Side-chain requirements of a minibinder against an NlpC/P60 family protein

A site built from both helices and loops poses a mixed chemical problem: a binder must cover aromatic and aliphatic side chains while leaving nearby charges and backbone groups with polar partners or water. The target here, an NlpC/P60 family protein from an unclassified Mesorhizobium, presents such a surface to a helical minibinder of 63 residues. All structures and outcomes below are computed predictions, not measurements.

Target sequence: MTQAQGDLRWTQAFIGLPFADKGRDWTGCDCWGFVRLVHAEHAGNALPSYAGLYPSSAEQREVAAIVAREAQSPLWLKVDAPQPLDILWFRRGRLDAHCGLFLRPGLMMHMVEEDCSKIERYDDGSSWAGKLTGIYRWRGA

Starting binder: QTIEEIARKFFFFMFKHYKEEFEKLLKKLGITPSEFFEKLLEVMEEKGLNSLEEVIEFFKKLQ

Computed backbone of the complex, before any changes:
Amino acid sequence: MTQAQGDLRWTQAFIGLPFADKGRDWTGCDCWGFVRLVHAEHAGNALPSYAGLYPSSAEQREVAAIVAREAQSPLWLKVDAPQPLDILWFRRGRLDAHCGLFLRPGLMMHMVEEDCSKIERYDDGSSWAGKLTGIYRWRGA
Amino acid sequence: QTIEEIARKFFFFMFKHYKEEFEKLLKKLGITPSEFFEKLLEVMEEKGLNSLEEVIEFFKKLQ
């Protein structure tokens, strides 16, 4: 079954958004800030900030841990098969975490640290292969 | 340059330099930034706008 290209037309405004450490708006975002912006602007979801008051890399690990813990709560559901806008969490090295938004099988939209937001593959053959640690769906408050 | 690349340059330029003004405009129009972007692409194709300067000039004429 072929999904229409128009189903991803909405993503065009979210491509090329500049990276900004701790950024969370249209002028620039970090990894989690971008996920929050897309959910807010495209789907009307107000995802929790989970902001630590400290370095952004520590914040990403803390957010990943909180989301994983809260998958047994009313806010998040851990899933095996992703759907559009589900959050993909990746291990990047021993102590780092990264997140992206599922679009289609093997395809995500995410913020590239110190660059800009992009649509990239995360499946076999990509630099993300084997790094996915979990998939989480927002259920709302 | 594609029309999408030109549109993105204009779109992010507005947020970078005219953030408050642009956000107020979007609220008055009752549209999301994504909806504005799609309309921008449509207008660019309809009017044959193929450069950032032409896009800026078009929006100046709407004042």

Each trial mutates the parent, meaning the best design so far, and is compared with it. Residues belong to the binder unless identified as the target's.

Trial 1 changes Phe12 to Leu in helix 1 and Phe37 to Leu in helix 3. Phe12 lies against target Gly16, Leu17 and Trp26, and Phe37 against target Gln12 and Ala13. When it comes to this pair, predicted binding gets far worse. No reliable binding geometry emerges. Leucine stays hydrophobic but may lack the broad, flat face needed at one or both positions.

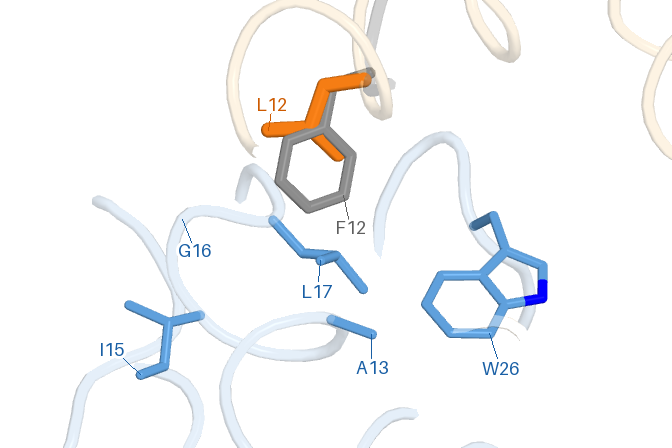
Phe12 to Leu, with the old side chain gray, the new one orange and target residues, including Gly16, Leu17 and Trp26, blue. Each close-up shows one of several predicted models, with close polar atoms joined by dashes; only those that persist from model to model count as bonds in the text.

Trial 2 changes Phe11 to Val and Phe12 to Met, replacing adjacent helix 1 rings that both touch target Trp26. The mutations push modelled binding sharply downward. The binder cannot be placed with confidence, possibly because too much cover for the tryptophan is removed at once.

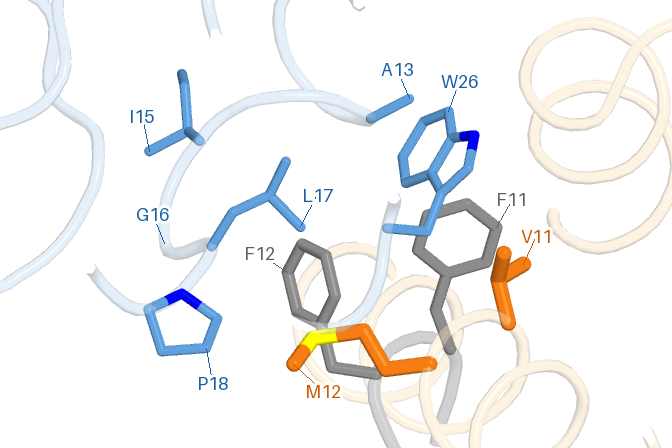
Phe11 to Val and Phe12 to Met, with target Ile15, Gly16, Leu17 and Trp26.

Trial 3 changes Thr32 to Asn, at a loop position that only grazes target Glu41. Predicted affinity shows a large decline from the parent. The complex becomes uncertain, which so marginal a contact does not explain. Threonine may instead help shape the turn into helix 3.

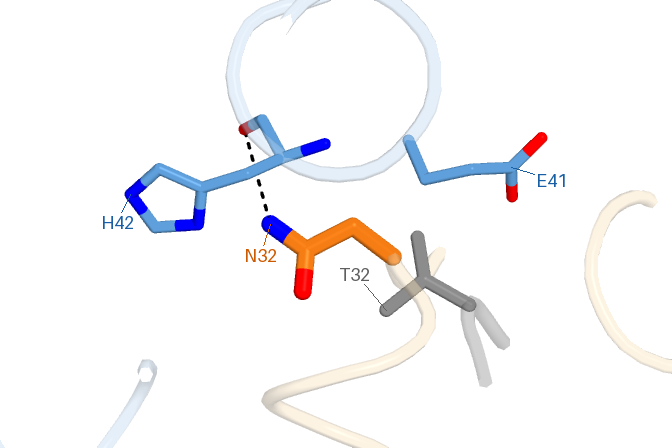
Thr32 to Asn, with target Glu41 and His42.

Trial 4 changes Ser34 to Leu and Phe37 to Leu in helix 3. The serine meets target Phe14, and the ring meets target Gln12 and Ala13. The computed call is that binding is far down. No dependable arrangement is found. Crowding at position 34 or lost aromatic surface at position 37 could be responsible.

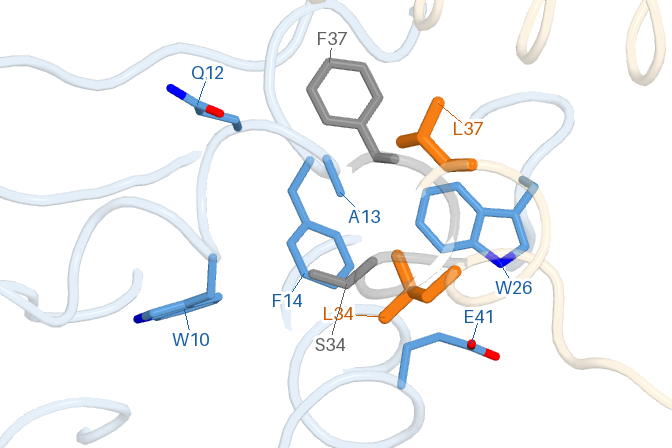
Ser34 to Leu and Phe37 to Leu, with target Gln12, Ala13, Phe14 and Trp26.

Trial 5 changes Thr32 to Ala in the loop and Glu38 to Ser in helix 3. Thr32 brushes target Glu41, and Glu38 lightly touches target Arg9 and Trp10. With these mutations, predicted binding gets much worse. New contacts cannot be assigned. Losing either the loop hydroxyl or a negative charge near the target arginine might matter.

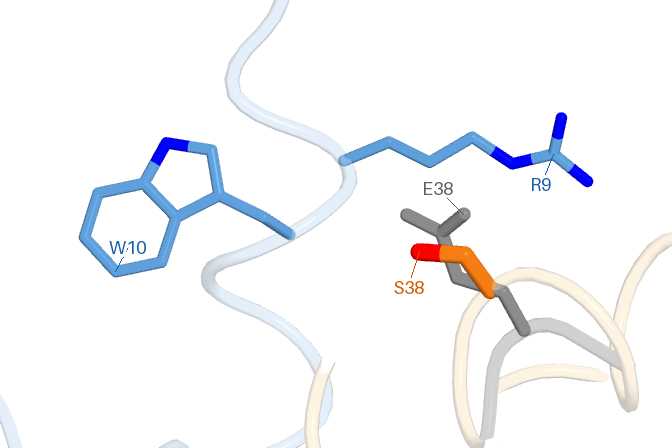
Glu38 to Ser, with target Arg9 and Trp10.

Trial 6 changes Arg8 to Gln and Phe12 to Leu in helix 1. Arg8 hydrogen-bonds to target Gln12 and rests on target Ile15, while Phe12 covers target Gly16, Leu17 and Trp26. The pair drives expected binding steeply downward. The binder's placement is unresolved, perhaps because the smaller side chains fall short of their partners.

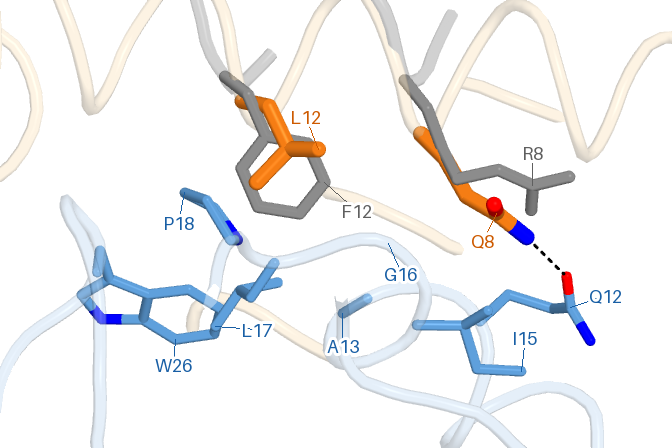
Arg8 to Gln and Phe12 to Leu, with target Gln12, Ile15, Leu17 and Trp26.

Trial 7 changes Phe15 to Ala, at a helix 1 position that leans on target Trp26. Modelled affinity registers a large decline from the parent. No credible complex remains. Because this mutation stands alone, it suggests that the contact between the rings is important and that a methyl group cannot replace it.

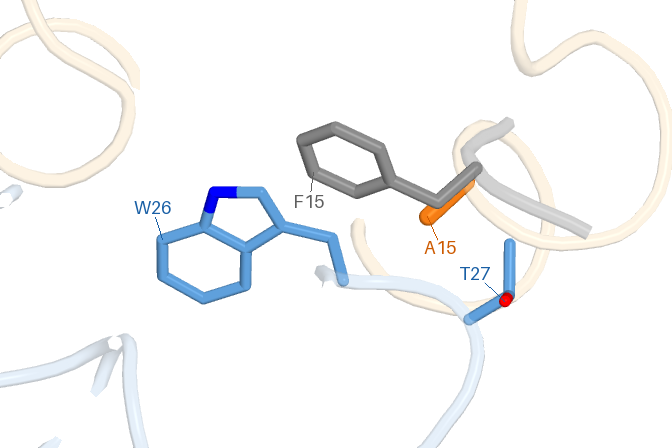
Phe15 to Ala, with target Trp26 and Thr27.

Trial 8 changes Glu4 to Gln in helix 1, where the glutamate just reaches target Gln12. The call for this mutation is that predicted binding is up. Gln4 hydrogen-bonds to the backbone of target Gln12 and Ile15, probably because an amide can donate hydrogen bonds where a carboxylate cannot. Arg8 trades a bond to target Gln12 for one to the backbone of target Ala13, and Phe12 leaves target Gly16. Gln4 is carried forward.

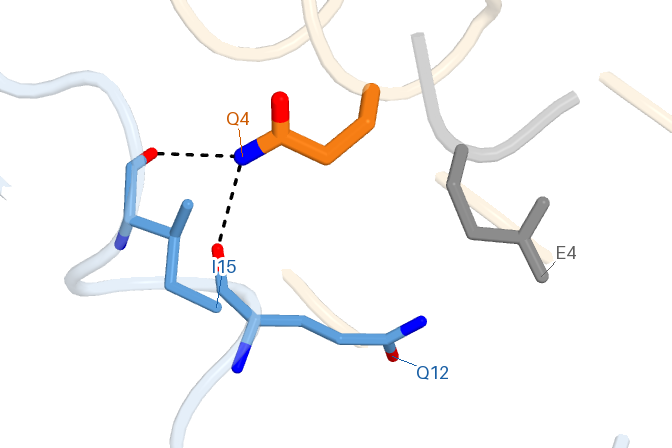
Glu4 to Gln, with target Gln12 and Ile15.

Trial 9 changes Gln4 to Val and Glu38 to Tyr. Gln4 holds the backbone of target Gln12 and Ile15, while Glu38 skims target Arg9 and Trp10. For this combination, computed binding gets worse. Tyr38 lies against target Trp10 and hydrogen-bonds to its backbone, but Val4 keeps only a faint contact with target Gln12. Losing the amide, and perhaps the charge at position 38, appears to outweigh what tyrosine adds.

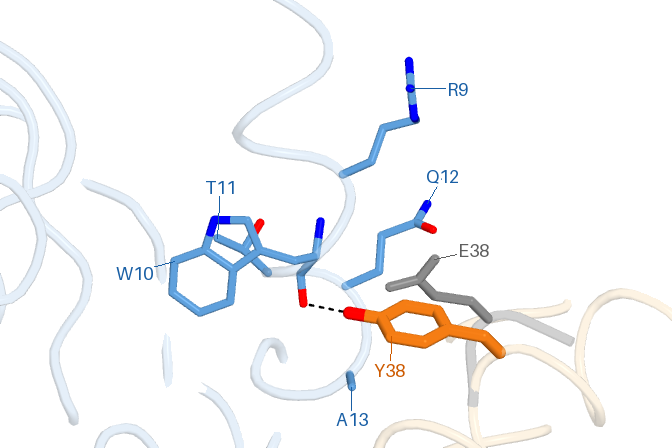
Glu38 to Tyr, with the target stretch from Arg9 through Ala13.

Trial 10 changes Thr32 to Asn and Pro33 to Thr. Thr32 sits at the edge of target Glu41, and Pro33, opening helix 3, contacts target Trp26 and Glu41. Together they push predicted binding far downward. The bound arrangement is uncertain. Asn32 alone has a similar effect in trial 3, so the proline's share is unknown.

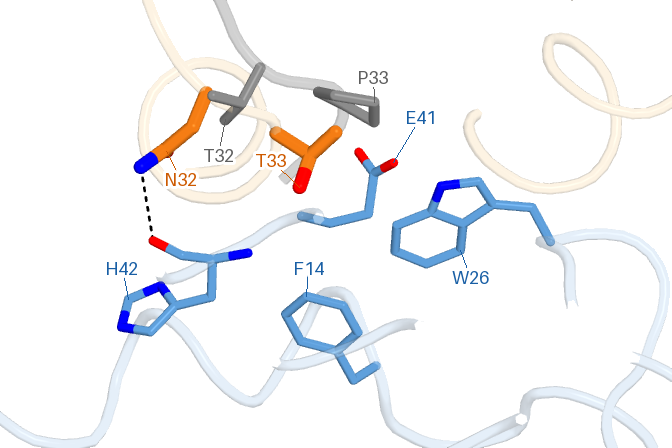
Thr32 to Asn and Pro33 to Thr, with target Phe14, Trp26, Glu41 and His42.

Trial 11 changes Phe15 to Ala and Pro33 to Thr. Both original residues touch target Trp26, and the proline also meets target Glu41. Expected affinity falls far below the parent's. No trustworthy interface results, and removal of the Phe15 ring may be enough to account for that.

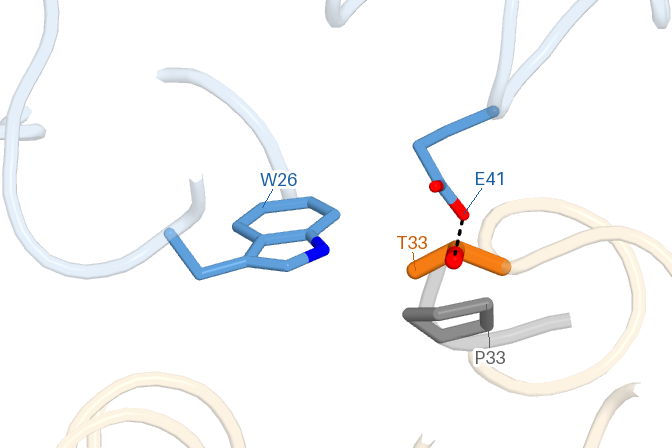
Pro33 to Thr, with target Trp26 and Glu41.

Trial 12 changes Arg8 to Asn and Phe12 to Leu. In this parent, Arg8 bonds to the backbone of target Ala13 and Ile15 and lies along target Gly16 and Leu17, while Phe12 touches target Thr27. The modelled verdict is that binding is sharply down. The binder has no well-defined position. Asparagine is probably too short to stand in for arginine, although Leu12 also appears in earlier large declines.

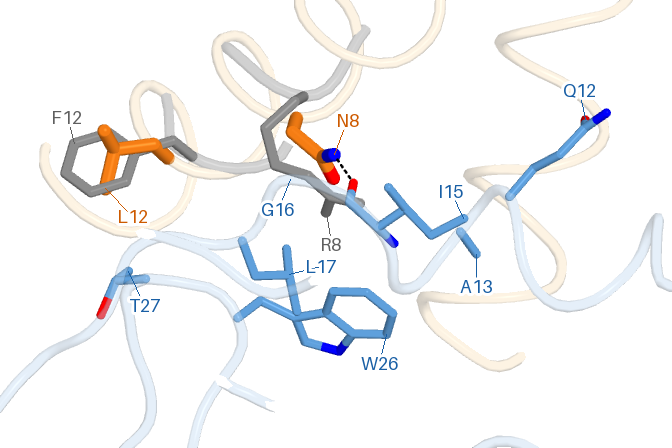
Arg8 to Asn and Phe12 to Leu, with target Ala13, Ile15, Gly16, Leu17 and Thr27.

Trial 13 changes Phe11 to Arg and Val43 to Ile. Phe11 rests on target Trp26, whereas Val43 in helix 3 has no persistent target contact. When it comes to these mutations, predicted binding gets better. Arg11 keeps the tryptophan contact and bonds to the backbone of target Ala13, while Ile43 stays off the interface. Arg8 shifts from target Ala13 back to target Gln12, and Ser34 gains hydrogen bonds to target Glu41. Unlike valine, arginine plausibly offers both reach and a polar tip, though its effect is not isolated. Both mutations are kept.

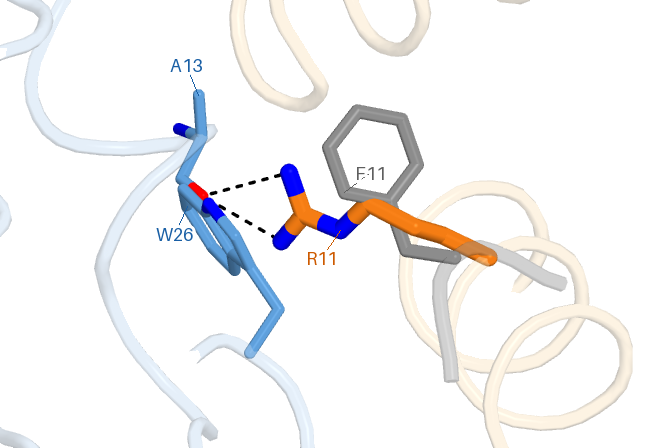
Phe11 to Arg, with target Ala13 and Trp26.

Trial 14 changes Leu41 to Ala and Glu42 to Asp, at helix 3 positions that do not consistently touch the target. The pair pushes computed binding upward. Neither new residue gains a lasting contact, but Arg11 adds bonds to the backbone of target Ile15 and Gly16 and meets target Leu17. Arg8 loses its bonds to target Gln12, and the Ser34 backbone its bond to target Glu41. The effect seems indirect, perhaps a resettling of the helices. Both mutations pass into the parent.

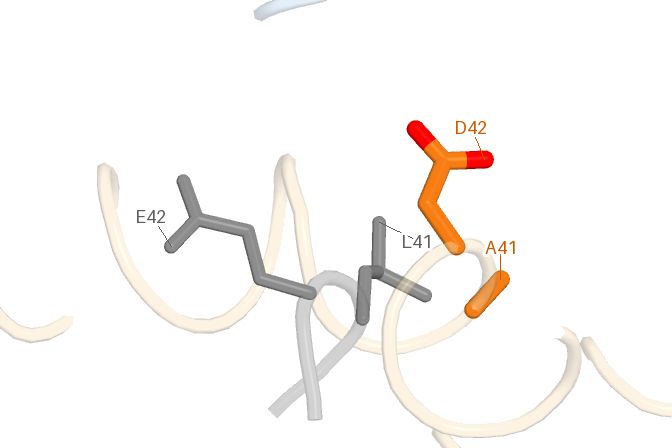
Leu41 to Ala and Glu42 to Asp, with no target residue near enough to be drawn.

Trial 15 changes Ile3 to Leu in helix 1 and Thr32 to Asn in the loop. Neither original residue holds a stable target contact in this parent. Predicted affinity shows a steep decline. The complex is poorly defined, and direct contacts offer no explanation, but the result fits the earlier sensitivity to Asn32.

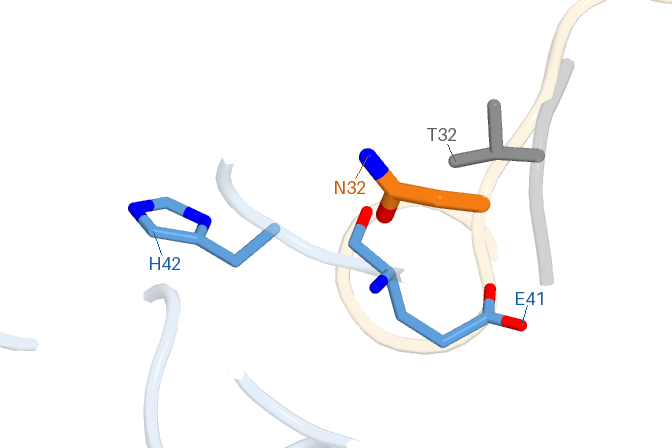
Thr32 to Asn, with the variant laid onto the parent's pose beside target Glu41 and His42.

Trial 16 changes Phe15 to Ala and Thr32 to Asn. Phe15 still lies against target Trp26, while Thr32 has no regular partner on the target. The call here is that expected binding is far down. No convincing placement emerges, suggesting that the accumulated gains cannot offset two mutations that are each costly alone.

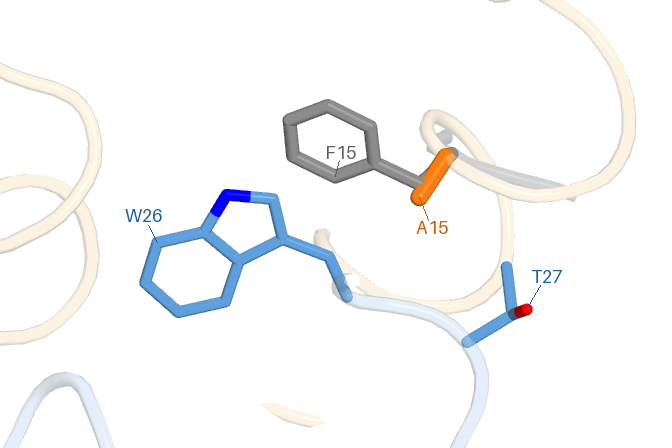
Phe15 to Ala, with the variant laid onto the parent's pose beside target Trp26 and Thr27.

The best design overall comes from trial 14 and carries Glu4 to Gln, Phe11 to Arg, Leu41 to Ala, Glu42 to Asp and Val43 to Ile. Its interface is modelled with confidence, and its predicted binding is far better than that of the starting binder.

Final binder: QTIQEIARKFRFFMFKHYKEEFEKLLKKLGITPSEFFEKLADIMEEKGLNSLEEVIEFFKKLQ

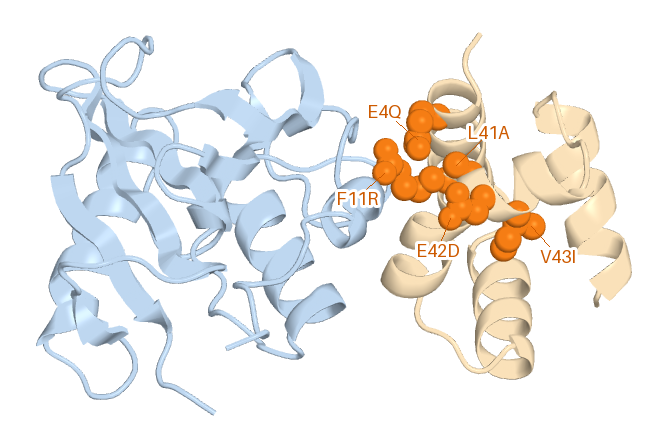
The whole final complex, with the target pale blue, the binder pale orange and side chains that differ from the start as orange spheres.

The predictions favor a binder that surrounds target Trp26, here with Arg11, Phe15, Pro33, Ser34 and Phe37. The case for a large ring is clearest at position 15. Phe12, against target Pro18 and Thr27, and Phe37, which also meets target Ala13, are best left aromatic, although they are tested only in paired mutations. The same caution applies to keeping proline at 33, a small polar residue at 34 beside target Phe14 and Glu41, arginine at 8 against target Ile15, and glutamate at 38 beside target Arg9 and Trp10.

The predictions also favor hydrogen-bond donors that reach the target backbone from Gln12 through Gly16. Arg11 fills that role in the final complex, and glutamine at position 4 helps as a single mutation, although it is not among the final design's main contacts. Shorter side chains at 41 and 42 help together, apparently indirectly. The changes to avoid are alanine at 15, asparagine at 32 despite that position's minimal contact, and combinations that shrink the interface rings or remove the donors.